User: Which surface of AnfO, the Fe-only nitrogenase accessory protein from Enterobacterales, does this 82-residue minibinder cover?

Target: MKIAVFVDERGITAPLGQSGYVNVFTREEGQWQSCQRIPFALSPTLTLSQIRQRTLSMLAELPHCRHFVASEIRGALLAWLDGMGLTMWKTSGRPEDFLDRIVVQIPPAPEPVTLLPQAFIMPAEGEGAFRVDLLAALQSGGAHTSKRLLMPFFEQQTFSSLEIRCDHLPKWFSALDPARFTWRVMPGGDGMLSVMVEPVR

Starting binder: SKLEDLEKRFEKALKKFQKYAEALRDDDEENSDVLYAKKRAALAEIADVEDEFDEYAKENGIDIEEFADFLYFEPKIMKEVQ

Folding the sequences together gives this model.
Amino acid sequence: MKIAVFVDERGITAPLGQSGYVNVFTREEGQWQSCQRIPFALSPTLTLSQIRQRTLSMLAELPHCRHFVASEIRGALLAWLDGMGLTMWKTSGRPEDFLDRIVVQIPPAPEPVTLLPQAFIMPAEGEGAFRVDLLAALQSGGAHTSKRLLMPFFEQQTFSSLEIRCDHLPKWFSALDPARFTWRVMPGGDGMLSVMVEPVR
Amino acid sequence: SKLEDLEKRFEKALKKFQKYAEALRDDDEENSDVLYAKKRAALAEIADVEDEFDEYAKENGIDIEEFADFLYFEPKIMKEVQ
Repeated sequence: MKIAVFVDERGITAPLGQSGYVNVFTREEGQWQSCQRIPFALSPTLTLSQIRQRTLSMLAELPHCRHFVASEIRGALLAWLDGMGLTMWKTSGRPEDFLDRIVVQIPPAPEPVTLLPQAFIMPAEGEGAFRVDLLAALQSGGAHTSKRLLMPFFEQQTFSSLEIRCDHLPKWFSALDPARFTWRVMPGGDGMLSVMVEPVR
Repeated sequence: SKLEDLEKRFEKALKKFQKYAEALRDDDEENSDVLYAKKRAALAEIADVEDEFDEYAKENGIDIEEFADFLYFEPKIMKEVQ
């Protein structure tokens, strides 16, 4: 598990956008180790679009982090971090003093899912292209959830694209690893959605 | 003024974003799609206002600090470390 912490030059957790760096921590053999440091500062001369672009560029260097810590995140910066699927934590002090407390508050990983019925995920036009009617699949059996239908496919199947017909985007999609998958939502006709999922190369 | 209109749109978009982000934190899966769609629309409006502000500011010699009061909007969607 990797946790990103924005810190000042002294290594103390700081407000995002001040002079400092994003320090990424991983837990190895019961101890927290810094595995990445990304300089990050915003200046008063930047436009709002430049602030957005710099923030998103910094976040693109964190493809395996789902947790981001700062003493304060304000305004649109918070929206951009949340839009990237990050869980944001507010605290102060040194990372070694709080990282364990954050870990105990993270929900456990979901239980392994059973194999999905193959009749619902079908080949589509194009090599490695698949499609699924998620609404029809969920309505066909009482034990199925969107996670149980889709997670084994994402974990086990090699694919170039998956088109998902659904009436809503599953809540857990915001937690998908952006280093492994990208997705976009389009109108799918008849008040439905079409969600296109592609693996990141 | 145009600046006041942009500030109102930005504040409104940020408040919508916060409302839906907080609702998603506490909601179950059955309601999540509508809330996600509304949150994404709020994110798109934030970006649109930022782009319009930058164009207006360039044309009128306005610094980002004149817009800064909305940069201090404190959202409630961060988790507190217990």

Model: The binder's helices lie across a hydrophobic patch formed by target L48, L78, A79 and W80, bordered by the charged R52 and D82. Its C-terminal tail runs along the target strand from T87 to T91. Every structure and outcome here is a computed prediction, untested by experiment.

User: I need a binder at least as good as the starting design. Does P75L with K79R clear that bar?

Model: Yes, it is predicted to surpass it. Both substitutions sit in the tail. Binder L75 touches target L78, as the proline did. Like the lysine, R79 rests against target T87 and W89 and forms backbone hydrogen bonds with M88 and K90. The pose shifts, but these unchanged partners don't explain the gain. The variant becomes the current lead.

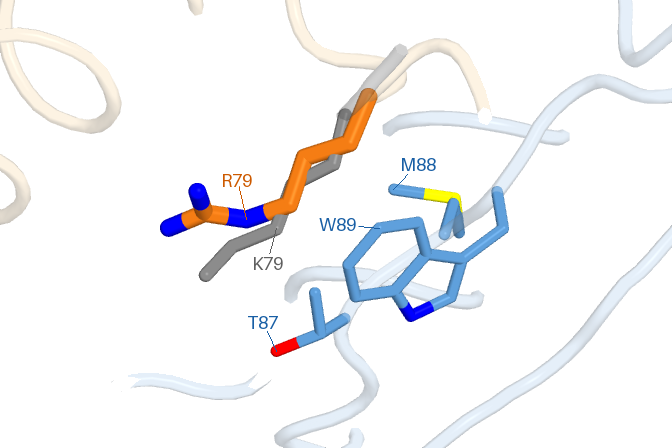
K79R beside target T87, M88 and W89, with the old side chain gray, the new one orange and target residues blue. Each close-up shows one of several predicted models, with close polar atoms joined by dashes; the description keeps to bonds found in a majority of the models.

User: How is binding affected by A47P, E65K, M78F and Q82D?

Model: Negatively, in the prediction. In the tail, binder M78 reaches target I73, L78, M88, W89 and K90, while phenylalanine keeps only M88 and K90, perhaps because a rigid ring fits less well than a flexible chain. Binder D82 loses the backbone hydrogen bond to target Q105, and K65 gives up a faint touch on target P44. Proline at binder 47 may also strain helix 2.

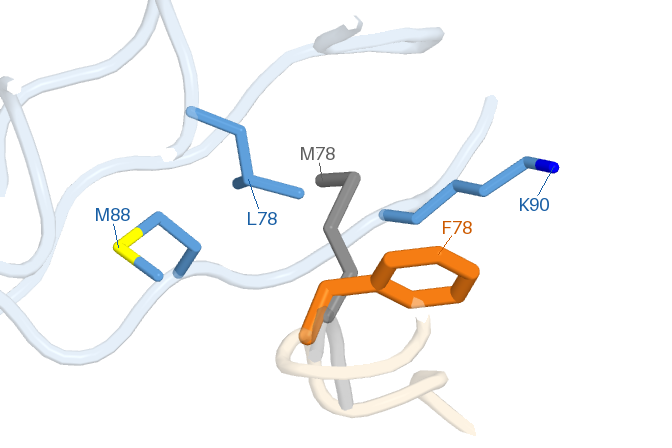
M78F with target L78, M88 and K90.

User: Briefly: F17Y, R25Y, K39N, E50Q and binding?

Model: They are predicted to impair it severely, and the binder cannot be placed reliably. In the current lead, binder K39 and E50 on helix 2 form salt bridges with target D82 and R52, which neutral amides cannot do. That is a plausible cause, though helix 1 changes too: binder F17 lies against target A79 and D82, while R25 has no stable partner.

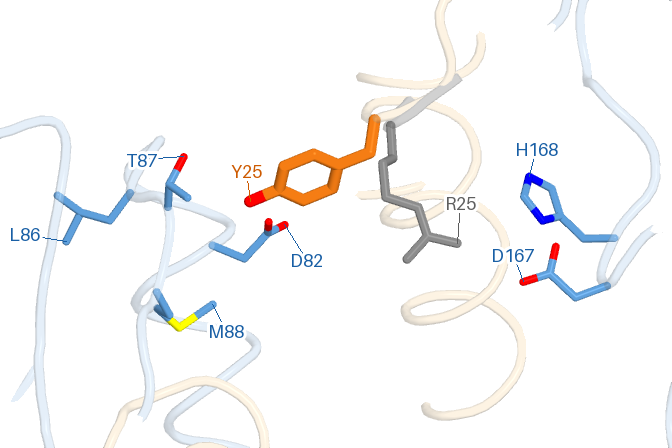
R25Y laid onto the earlier pose, near target D82, L86, T87 and H168.

User: Would L43M with R79D bind any differently from the current lead?

Model: Yes, it is expected to bind far more weakly. Binder M43 keeps target W80 but leaves A79. Binder D79 loses both the side-chain contacts and the backbone pairing with the target strand, and the pose shifts. Aspartate is short and poorly suited to strands, so it may loosen the tail.

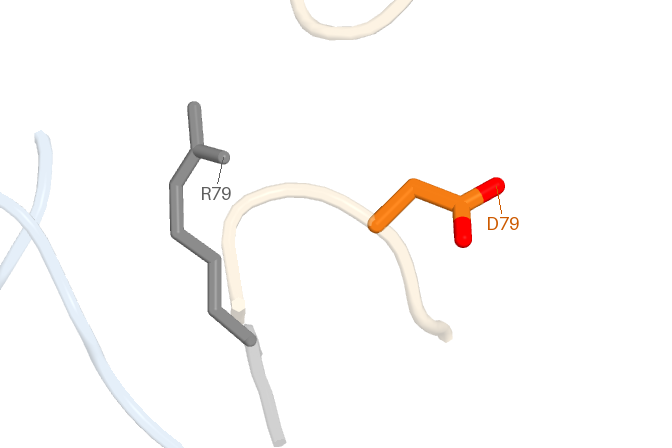
R79D, with no target residue close enough to be drawn.

User: Does I46N with D51Y at least match the current lead?

Model: No, it is predicted to fall far short, with no dependable pose. In the current lead, binder I46 covers target W80 and binder D51 pairs with target R52. The substitutions take a hydrophobic side chain and a negative charge from helix 2, and either loss could matter.

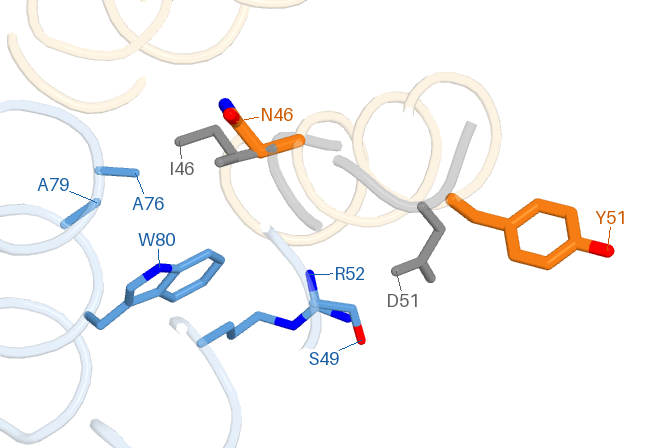
I46N and D51Y laid onto the earlier pose, near target S49, R52 and W80.

User: What do L35I and R79E do to binding?

Model: The predicted effect is strongly negative. Binder position 35, in helix 2, has no lasting target contact with either residue. Binder E79 only grazes target K90, the strand pairing is gone and the pose moves. This echoes R79D, suggesting that an acid suits this position poorly.

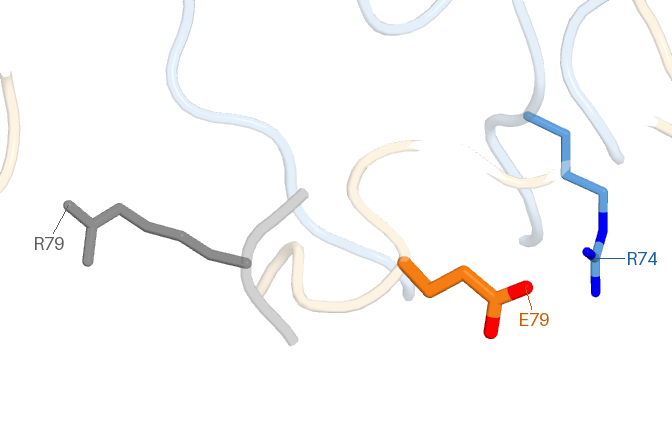
R79E with target R74.

User: In short, F17Y, A47L, E50I and Y72F?

Model: They greatly impair modelled binding. Binder I50 cannot form the salt bridge to target R52 and moves from L48 to A76, while binder L47 leaves R52 for A79 and W80. Binder Y17 gains a hydrogen bond to target D82, but F72 only brushes target R74 and G75. In the shifted pose, binder L43 and I46 both lose target W80. Added hydrophobic bulk seems a poor trade for the charge pair.

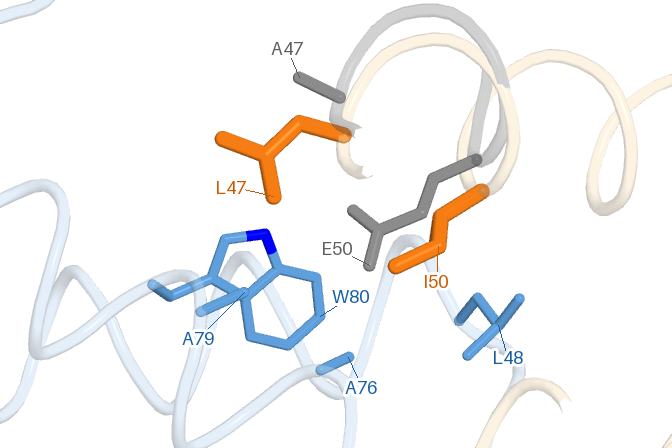
E50I and A47L with target L48, A76, A79 and W80.

User: Would L43P, I46L, E50K and L71F change how the binder holds the target?

Model: Yes, the predicted hold is much weaker, and no trustworthy pose emerges. Proline may break helix 2 where binder L43 and I46 meet target W80, and binder K50 would bring a positive charge toward target R52. Binder L71, which touches target L48, also grows bulkier. Their effects cannot be separated.

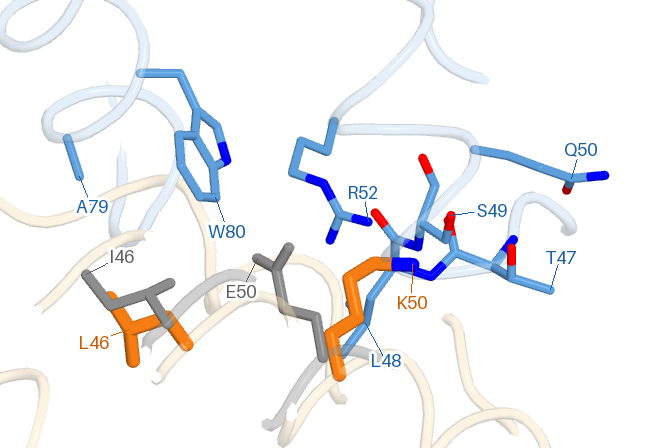
E50K and I46L laid onto the earlier pose, near target L48, R52 and W80.

User: Is a variant with E30Q, L43V, F53T and I64N at least as good as the current lead?

Model: Yes, it is predicted to be better. On helix 3, binder 64 trades its contact with target L48 for the loop from T45 to T47, where the asparagine hydrogen-bonds to the T45 backbone. An amide suits exposed backbone, so this may contribute. The smaller binder V43 and T53 still reach target W80 and L48 respectively, and Q30 stays off the interface. Binder D54 also gains a hydrogen bond to target S49. All four substitutions carry forward.

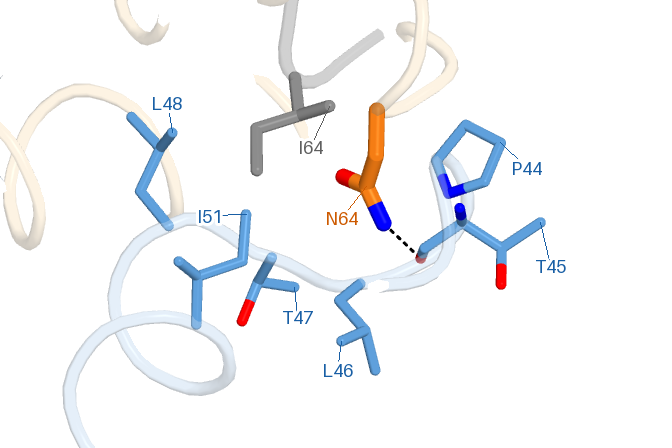
I64N with target T45, L46, T47 and L48.

User: How is binding affected by L75F and R79I?

Model: Negatively, as modelled. Binder F75 keeps target L78 and adds G75. Binder I79 preserves the backbone pairing and the contact with target W89, but loses T87, and binder L71 comes off target I51. Strand pairing alone may not be enough.

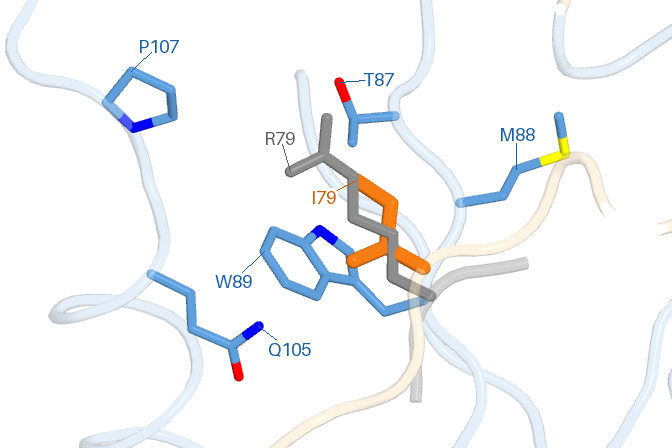
R79I with target T87, M88 and W89.

User: Briefly: F17Y, T53L and binding?

Model: They impair it, by prediction. Binder Y17 keeps the phenylalanine's partners and adds hydrogen bonds to target D82 and the L78 backbone. Binder L53 touches target L48, as threonine does, while binder D54 loses its bond to the target S49 side chain. The contacts don't clearly explain the decline, and extra hydrogen bonds evidently guarantee nothing.

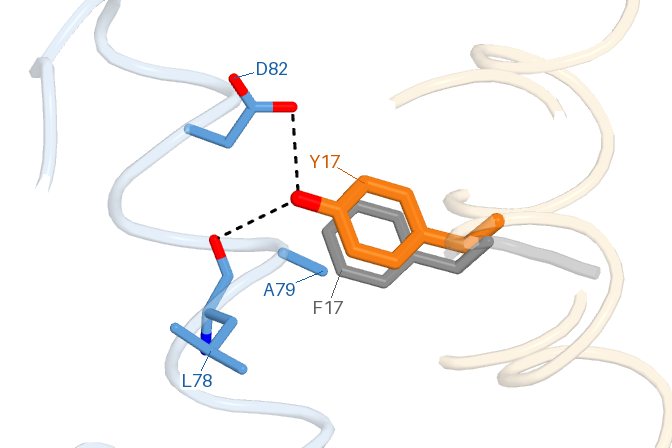
F17Y with target L78, A79 and D82.

User: Would D51M with R79M bind any differently?

Model: Yes, far more weakly in the prediction. Binder M51 gives up the salt bridge with target R52 and only skims S49. Binder M79 behaves like the isoleucine, keeping the strand pairing but losing target T87. The steeper drop here may reflect the missing salt bridge.

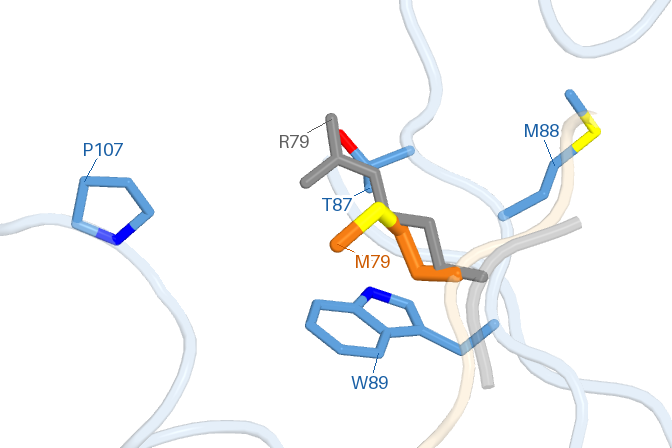
R79M with target T87, M88 and W89.

User: Do E29D, V43L, N64T and R79K together reach the current lead's level?

Model: No, they are predicted to fall short. Binder T64 touches only target T47, losing the hydrogen bond to T45, which is a plausible cost. Binder L43 regains target A79, K79 keeps the arginine's partners, and D29 loses faint contacts with target S146 and W172. On helix 1, binder L14 and F17 slip off target G75 and L78 respectively.

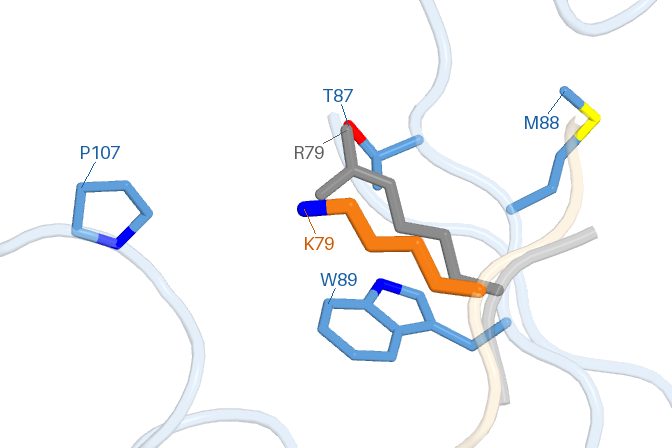
R79K with target T87, M88 and W89.

User: What effect do F67L and A68H have on binding?

Model: Essentially none is predicted. On helix 3, binder L67 settles against target L48, which the phenylalanine only grazes. Unlike the alanine, binder H68 reaches target P44 and I51 and hydrogen-bonds to the L46 backbone. Binder D54 again loses its bond to the target S49 side chain, possibly offsetting those gains. The current lead stays.

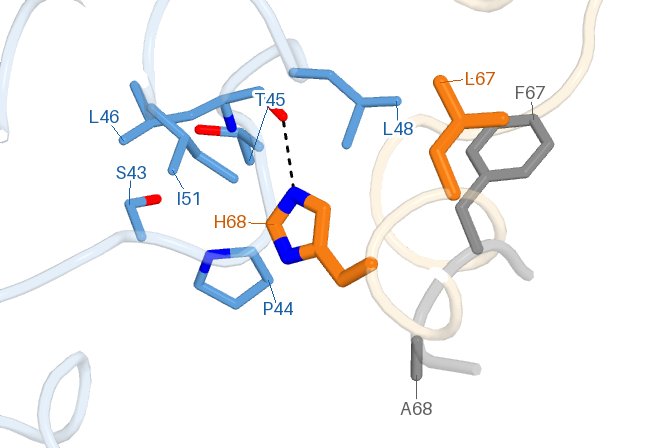
A68H and F67L with target P44, L46, L48 and I51.

User: In short, F67L with Y72Q?

Model: That improves predicted binding. Binder L67 again fits against target L48. At the end of helix 3, binder Y72's nonpolar contact with target R74 gives way to a hydrogen bond from the Q72 backbone. The previous round hints that Y72Q matters, but neither substitution is tested alone. Both are kept.

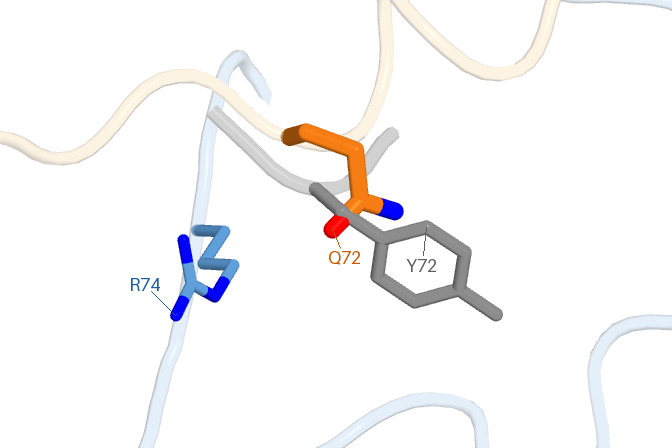
Y72Q with target R74.

User: Which design is best overall?

Model: This last variant, with a confidently modelled interface and far better predicted binding than the start. It carries E30Q, L43V, F53T, I64N, F67L, Y72Q, P75L and K79R.

Final binder: SKLEDLEKRFEKALKKFQKYAEALRDDDEQNSDVLYAKKRAAVAEIADVEDETDEYAKENGIDNEELADFLQFELKIMREVQ

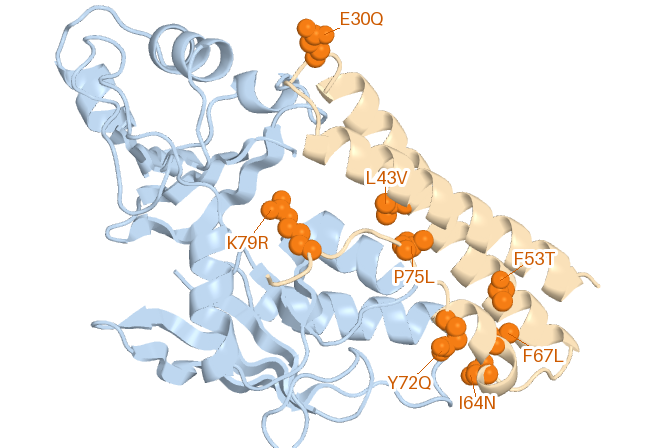
The final complex, with the target pale blue, the binder pale orange and side chains that differ from the start as orange spheres.

User: What does this target want from a binder?

Model: The predictions favor hydrophobic cover with matched charges around it. Binder V43 and I46 cover target W80, binder F17 and L75 meet target L78, and binder T53, L67, F70 and L71 gather around target L48. Acids at binder 50 and 51 pair with target R52, and a lysine at binder 39 pairs with target D82.

They also favor polar groups at binder 54 and 64, facing the target stretch from T45 to S49, and glutamine at binder 72. The tail does best paired with the target strand, with a flexible methionine at binder 78 and a long, basic side chain at binder 79.

Since substitutions always come in groups, these preferences are inferences. The predictions argue against losing the acids facing target R52, placing prolines in helix 2, putting tyrosine at binder 17, or giving binder 79 an acidic or purely hydrophobic side chain.